# Substitutions in a nanobody designed against CD93

The target was CD93: MATSTSLLLLLFLSQPWAGTHAETEAVVCTGTACYTAHWGKLNAAEAQLHCSKNGGNLATVRTEEEAQHIQRALAQLLQPRVPLAPRMGKFWIGLQREKGKCLQPSLPLKGFSWVSGGEDTFYANWHKEAKSSCIFRRCVSLMLDLSLSPLSSPLPKWSEGPCGTPGSPGSNIEGFVCKFSFKGLLVYRKQKAKREEKEKKPQSAADSYSWVPERAESRAMENQYSLTPGTDC

The starting nanobody (VHH), numbered sequentially like the target, was: QVQLQESGGGLVQAGGSLRLSCAASGSSVSDLDVGWYRQAPGKLRELVAAIYDDGDTYYADSVKGRFTISRDNAKNTVYLQMNSLKAEDTAVYYCNAVLIGRFSMNVYWGQGTQVTVSS

In silico complex, binder last:
Amino acid sequence: MATSTSLLLLLFLSQPWAGTHAETEAVVCTGTACYTAHWGKLNAAEAQLHCSKNGGNLATVRTEEEAQHIQRALAQLLQPRVPLAPRMGKFWIGLQREKGKCLQPSLPLKGFSWVSGGEDTFYANWHKEAKSSCIFRRCVSLMLDLSLSPLSSPLPKWSEGPCGTPGSPGSNIEGFVCKFSFKGLLVYRKQKAKREEKEKKPQSAADSYSWVPERAESRAMENQYSLTPGTDC
Amino acid sequence: QVQLQESGGGLVQAGGSLRLSCAASGSSVSDLDVGWYRQAPGKLRELVAAIYDDGDTYYADSVKGRFTISRDNAKNTVYLQMNSLKAEDTAVYYCNAVLIGRFSMNVYWGQGTQVTVSS
């Protein structure tokens, strides 16, 4: 123990004095979904917009298993840091209560709903009582002690609070978590299977569903950025 | 890119005082979480004090009541006022800054400044 202190010391002393650019996001995928954890001081609406532009939503935390996947993504985001100063950091998830909707304390989600929609479950991990006001939209974040590894900590508690405004993301908001929907995964698998069918003998399973929106993909081809009307066209 | 320049270290008698400075460039200190760490020979680097971007502060138990961290936005500098210094405060002191932007997180270190407390 004491003799290995010098190795730890050398590792810390080797930090460059120019800034190190840490990974700005981390990804954990399962067979049905991918979760991405991000550094970024965005308000809840900006974070949701970021997730939706990448084909997803702010994440759901419907089960303990889903919470564990998100915890792993957050743990990857925090590695390989020198321990940060003790601070409570918050990461947006996709749980919100719209203005005009009052708190429902007897429900597991207390009247909050997932921005991605879908079926609710009984899992919840609230930090404390949510504010009872119905006047303003309320948003939910995961709480982390940034000085500790998430993997050596209990699953992150849920904190409700203001959703933030442009330029003011909210107290202790440090980032957010996105989730790709099952539909997004199906689109990816279909594109991958289509490529493999071109290369292989016919043994691929036929896909009778079309989740690929042809219009959106052609608009997204951007190669028709002949947005330059002054071109030879 | 943020650069941190430390100053103010030196030799001081026990019971004396020093003020360390961490001058930042490349970002406003009001956007940074800034911490002072120290490392004595044969020991791990430990956090001593921090000032967060919202102005909240943290102090290790070993320095509470003796050390004060503060920020001067006009000079873009964070200070560590060290009073009632003890021999066990002898260490290299490092300034650390964390910048979390809209889509980024970066960590910066200064080169360190030696503080030696003589009996």

All structures and binding outcomes described here were computed, not measured.

## Step 1: p.Tyr58Phe/p.Val98Asp

With p.Tyr58Phe/p.Val98Asp, the nanobody was predicted to bind far worse than the starting sequence, which remained the working design. Tyr58 in CDR2 had rested against target Pro86, and Val98 in CDR3 had grazed target Leu84. The variant could not be placed reliably. A carboxylate beside a leucine may have been costly, although neither substitution was tested alone.

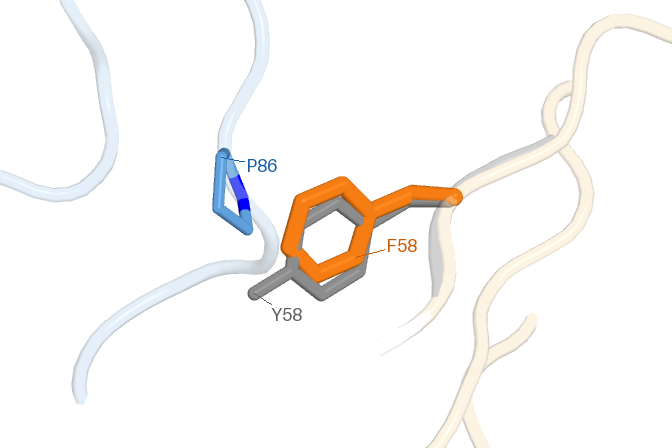
p.Tyr58Phe is overlaid on the earlier pose near target Pro86, with the old side chain gray, the new one orange and the target residue blue. These views use one predicted model apiece and draw its polar contacts as dashes; the text goes by what most predictions agree on, which may be fewer bonds.

## Step 2: p.Val98Leu/p.Met105Arg

The CDR3 pair p.Val98Leu/p.Met105Arg came out far behind in the prediction and was discarded. Binder Met105 had lain against target Trp39 and Leu84, the leucine that binder Val98 also brushed. Extra bulk and charge may have disturbed this nonpolar patch, but no dependable pose emerged to show how.

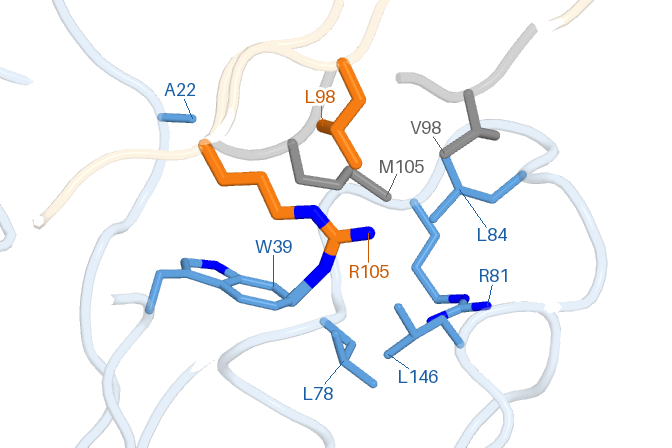
p.Val98Leu/p.Met105Arg is shown with target Trp39, Arg81 and Leu84.

## Step 3: p.Val98Ser/p.Asn106Tyr

By the score, p.Val98Ser/p.Asn106Tyr was far inferior and was not kept. It put a polar group near target Leu84 and replaced CDR3 Asn106, which had hydrogen-bonded to target His21. The binding mode again became uncertain. Charged, larger and polar replacements of binder Val98 had now all accompanied large losses, suggesting that valine suited this site.

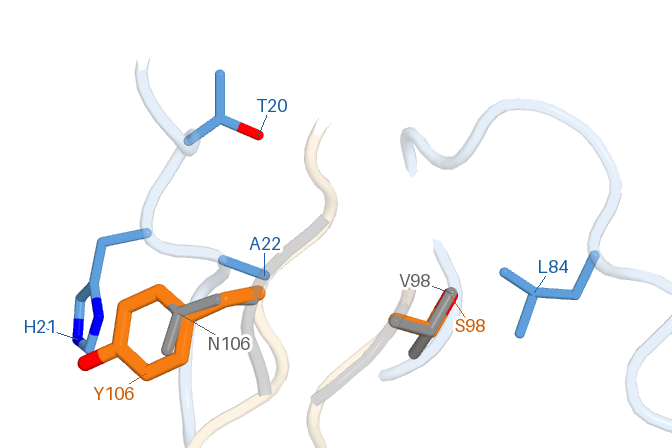
p.Val98Ser/p.Asn106Tyr is overlaid on the earlier pose beside target His21 and Leu84.

## Step 4: p.Tyr58Phe/p.Met105Arg

The combination p.Tyr58Phe/p.Met105Arg was predicted to bind worse and was dropped. Binder Phe58 still met target Pro86, so that contact did not need the hydroxyl. Binder Arg105 kept target Trp39 but lost Leu84, and in the shifted pose binder Val107 lost its backbone pairing with target Thr20. The milder loss than in steps 1 and 2 further implicated their Val98 substitutions.

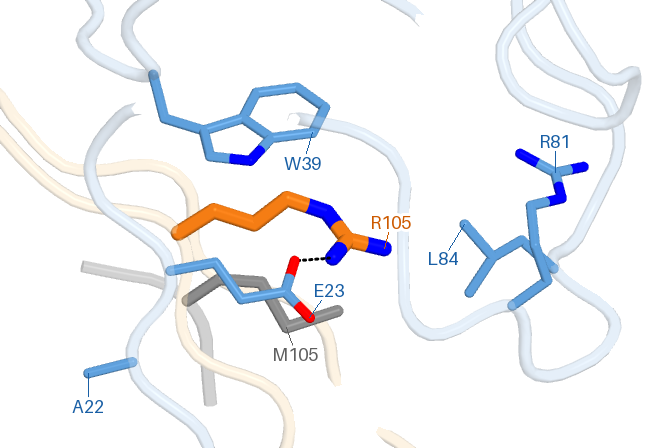
p.Met105Arg is shown with target Trp39, Arg81 and Leu84.

## Step 5: p.Asn106Thr/p.Val107Leu

In the prediction, p.Asn106Thr/p.Val107Leu came out about level, leaving the working design unchanged. In CDR3, Thr106 preserved the hydrogen bond to target His21 and settled against Gly19 and His21. Binder Leu107 kept the backbone pairing with target Thr20 but lost another hydrogen bond to it, while a shift brought binder Met105 against target Ala22. These gains and losses may have cancelled.

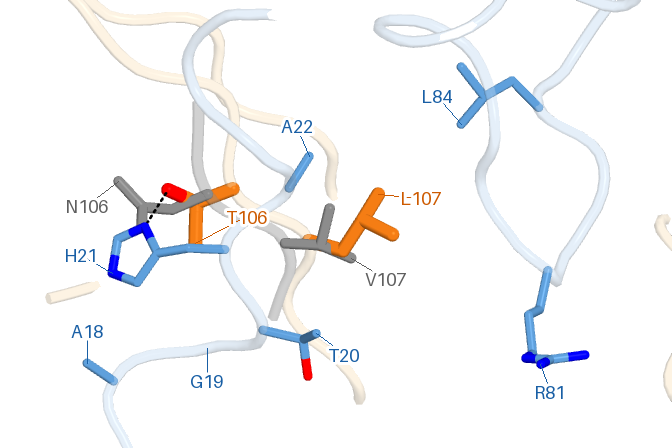
p.Asn106Thr/p.Val107Leu appears beside target Gly19, Thr20, His21 and Ala22.

## Step 6: p.Asp33Thr/p.Tyr108Asp

The p.Asp33Thr/p.Tyr108Asp variant was far inferior by the score and was set aside. Asp33 in CDR1 had formed a salt bridge with target Arg87, and Tyr108 in CDR3 had covered target Gly19. Threonine lacks the charge for the first contact and aspartate the flat ring for the second. Without a reliable pose, the cause stayed unresolved.

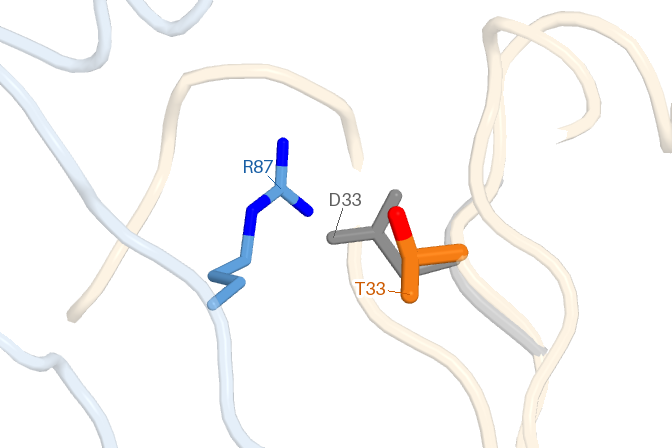
p.Asp33Thr is overlaid on the earlier pose near target Arg87.

## Step 7: p.Arg102Trp/p.Tyr108Thr

Far worse binding was predicted for p.Arg102Trp/p.Tyr108Thr, which was not adopted. Arg102 in CDR3 had leaned on target Leu42 and formed a salt bridge with Glu46 in a target helix. Tryptophan offers nonpolar surface but no countercharge. The ring of binder Tyr108 was also gone, and the uncertain model could not separate these effects.

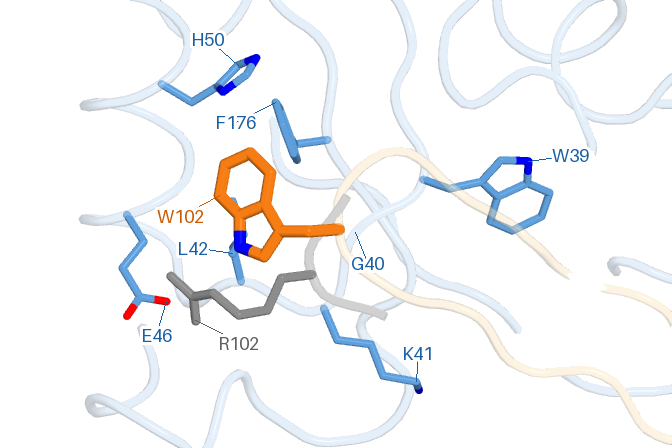
p.Arg102Trp is overlaid on the earlier pose near target Leu42, Glu46 and His50.

## Step 8: p.Asp33Arg/p.Tyr52Arg

The pair p.Asp33Arg/p.Tyr52Arg came out behind in the prediction and was rejected. Binder Asp33 had paired with target Arg87, while CDR2 Tyr52 had spanned target Ala85 to Arg87. Both new arginines formed salt bridges with target Glu174, and Arg52 also hydrogen-bonded to the target Met88 backbone. However, the pose moved, and binder Tyr37, Asp53 and Met105 lost contacts with target Pro83, Arg87 and Leu84, respectively. The new ion pairs apparently did not compensate.

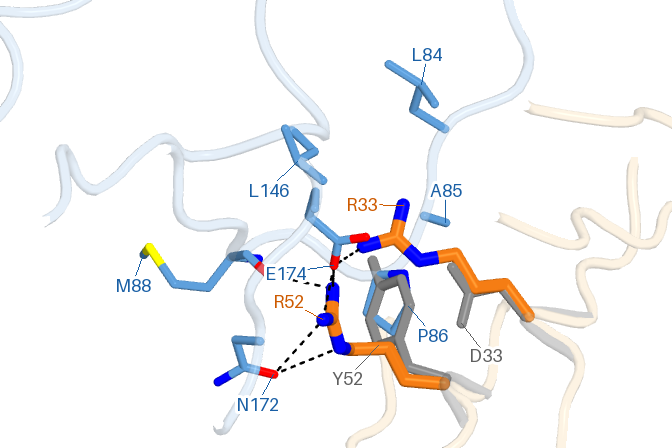
p.Asp33Arg/p.Tyr52Arg is shown near target Pro86, Met88 and Glu174, with the old binder overlaid on the new pose.

## Step 9: p.Ile100Leu/p.Met105Arg

The CDR3 pair p.Ile100Leu/p.Met105Arg was predicted to bind better and became the working design. Leu100 retained isoleucine's contacts with target Trp39, Gly40, Lys41 and Glu174. Binder Arg105 stayed on target Trp39 and exchanged Leu84 packing for a hydrogen bond to the target Pro83 backbone, a dual role suited to arginine's long stem and polar tip. As the pose shifted, binder Tyr37 lost its own bond to that backbone, and binder Leu47 and Tyr52 left target Ala85. Because Arg105 had also appeared in losing variants, any benefit from it probably depended on context.

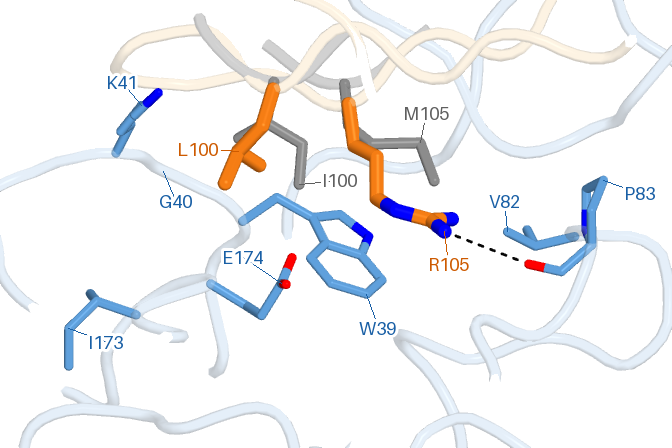
p.Ile100Leu/p.Met105Arg is shown near target Trp39, Lys41, Pro83 and Glu174, with the old binder overlaid on the new pose.

## Step 10: p.Tyr52Lys/p.Arg105Ile

Against the new working design, p.Tyr52Lys/p.Arg105Ile was far inferior by the score and was discarded. Binder Lys52 gave up tyrosine's contact with target Pro86 and put a positive charge close to target Arg87, a likely source of repulsion. Binder Ile105 touched target Thr24, Trp39 and Val82, but its side chain could not hydrogen-bond to Pro83. The altered pose also separated binder Leu100 from target Gly40.

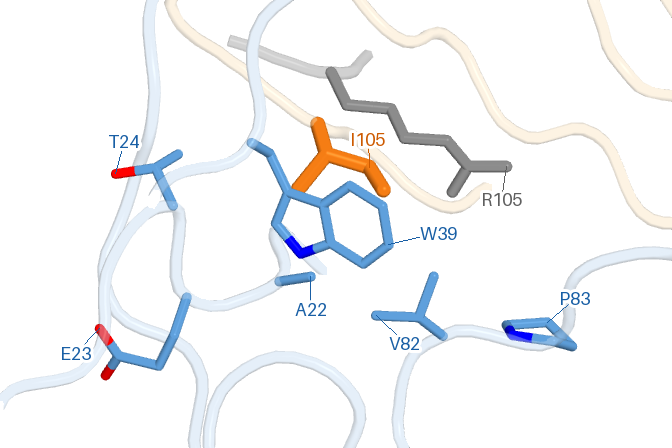
p.Arg105Ile appears with target Thr24, Trp39, Val82 and Pro83.

## Step 11: p.Tyr52Arg/p.Arg102Glu

The prediction put p.Tyr52Arg/p.Arg102Glu far behind, and the working design stood. No trustworthy pose was obtained. In the previous geometry, binder Arg52 would have faced target Arg87, and binder Glu102 would have faced target Glu46 in place of a salt bridge, so repulsion was plausible at both sites.

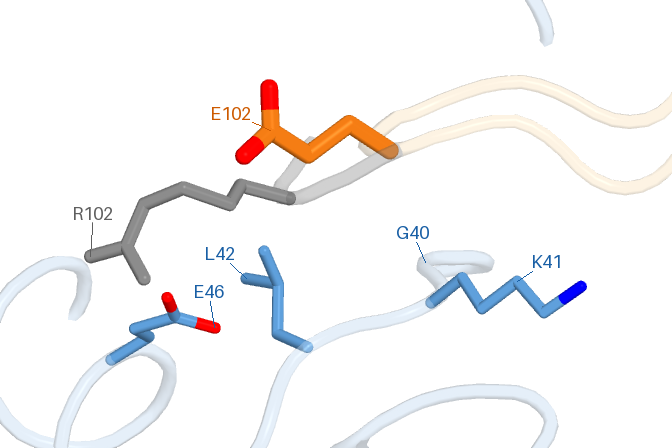
p.Arg102Glu is shown with target Lys41, Leu42 and Glu46.

## Step 12: p.Arg102Phe/p.Arg105Val

With p.Arg102Phe/p.Arg105Val, the nanobody was predicted to bind far worse, and neither substitution was retained. Nonpolar side chains could reproduce neither the salt bridge to target Glu46 nor the hydrogen bond to the target Pro83 backbone. This may explain the loss, although the variant's position was too uncertain to confirm it.

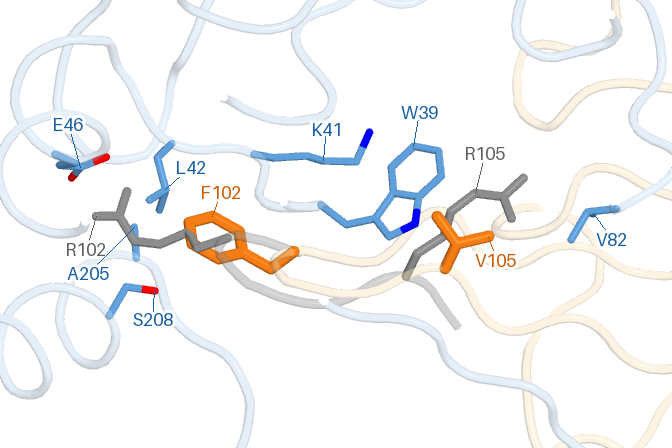
p.Arg102Phe/p.Arg105Val is drawn with target Trp39, Leu42, Glu46 and Val82.

## Step 13: p.Asp33Ser/p.Phe103Val

The p.Asp33Ser/p.Phe103Val variant was superior by the score and became the working design. Binder Asp33 no longer had a steady target partner, so serine sacrificed no salt bridge, and it lightly touched target Leu84. In CDR3, Phe103 had contacted target Leu42 and His50, whereas Val103 met Leu42 and the strand residue Phe176. The pose shifted, adding backbone hydrogen bonds from binder Arg102 and Ser104 to target Lys41 and Trp39, respectively. The smaller valine may have let the backbones approach, but its contribution was not isolated.

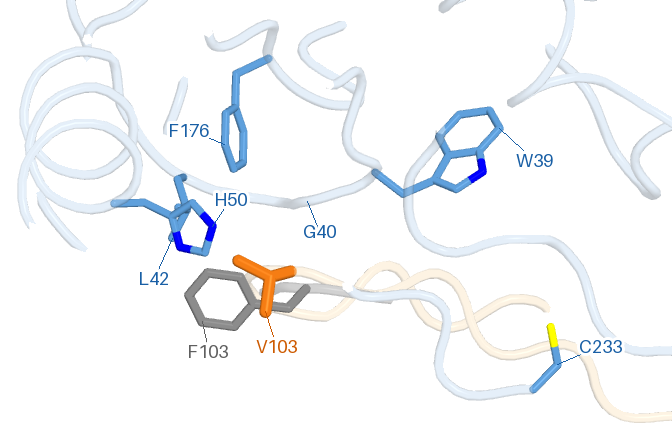
p.Phe103Val is shown with target Leu42, His50 and Phe176.

## Step 14: p.Ala97Gly/p.Gly101Asp

The CDR3 pair p.Ala97Gly/p.Gly101Asp came out behind in the prediction and was dropped. Gly97 lost alanine's glancing contact with target Leu84. Binder Asp101 kept the backbone bond to target Lys41, but in the shifted pose binder Arg102 lost its own, and Val103 left target Leu42 and Phe176. Adding one glycine and removing another may have changed the loop's preferred shape.

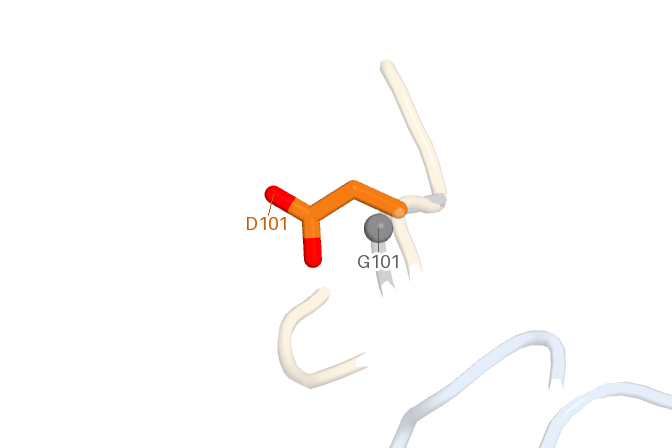
p.Gly101Asp is shown with no target residue near enough to be drawn.

## Step 15: p.Ser33Asp/p.Leu100Ile

The double reversion p.Ser33Asp/p.Leu100Ile was predicted to bind far worse and was not kept. It yielded no reliable pose, although the starting design had accommodated both residues. In the rearranged interface, binder Asp33 may have brought charge too near target Leu84, or the β-branched Ile100 may have fitted poorly against target Trp39 to Lys41.

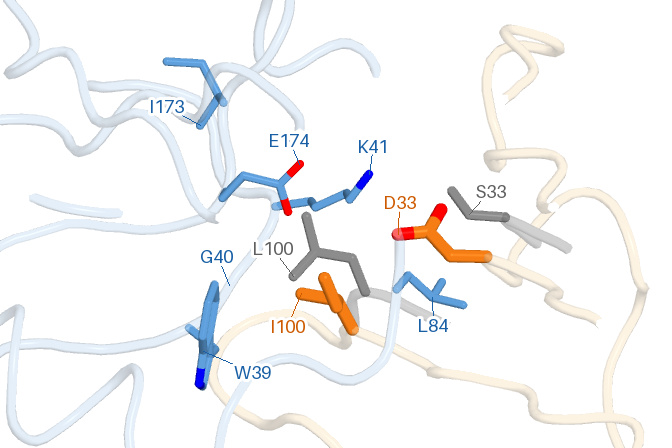
p.Ser33Asp/p.Leu100Ile appears with target Trp39, Lys41, Leu84 and Glu174.

## Final design: p.Asp33Ser/p.Ile100Leu/p.Phe103Val/p.Met105Arg

The step 13 design was the best overall. It was predicted to bind far better than the starting nanobody, with a confidently modelled interface.

Its sequence was: QVQLQESGGGLVQAGGSLRLSCAASGSSVSDLSVGWYRQAPGKLRELVAAIYDDGDTYYADSVKGRFTISRDNAKNTVYLQMNSLKAEDTAVYYCNAVLLGRVSRNVYWGQGTQVTVSS

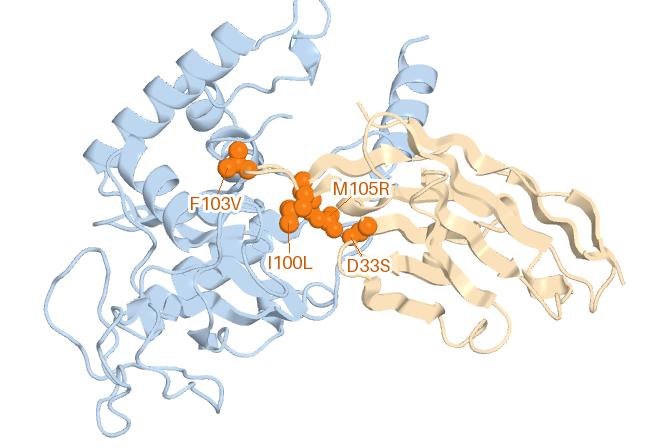
The whole complex is shown with CD93 pale blue, the nanobody pale orange and the side chains that differ from the start as orange spheres.

## What the predictions favored against CD93

The predictions favored a CDR3 whose backbone, at Gly101, Arg102 and Ser104, paired with target Lys41 and Trp39. Around those bonds, the preferred binder side chains were a leucine at 100 against target Trp39 to Lys41 and Glu174, a long cation at 102 reaching target Glu46, and a compact hydrophobe at 103 against target Leu42 and Phe176.

The target loop from Val82 to Pro86 formed the other part of the site. Binder Arg105 linked the two, lying on target Trp39 and Val82 while hydrogen-bonding to the Pro83 and Leu84 backbone. Uncharged binder residues Tyr37, Leu47, Tyr52, Asn96 and Val98 surrounded target Leu84, with the small Ser33 nearby, and binder Val107 and Trp109 covered target Pro83.

Since substitutions always came in pairs, preferences at single positions remained inferences. On that basis, the predictions disfavored replacing binder Val98, Gly101 or Arg102, placing a positive charge at 52 near target Arg87, and exchanging binder Arg105 for a short nonpolar residue.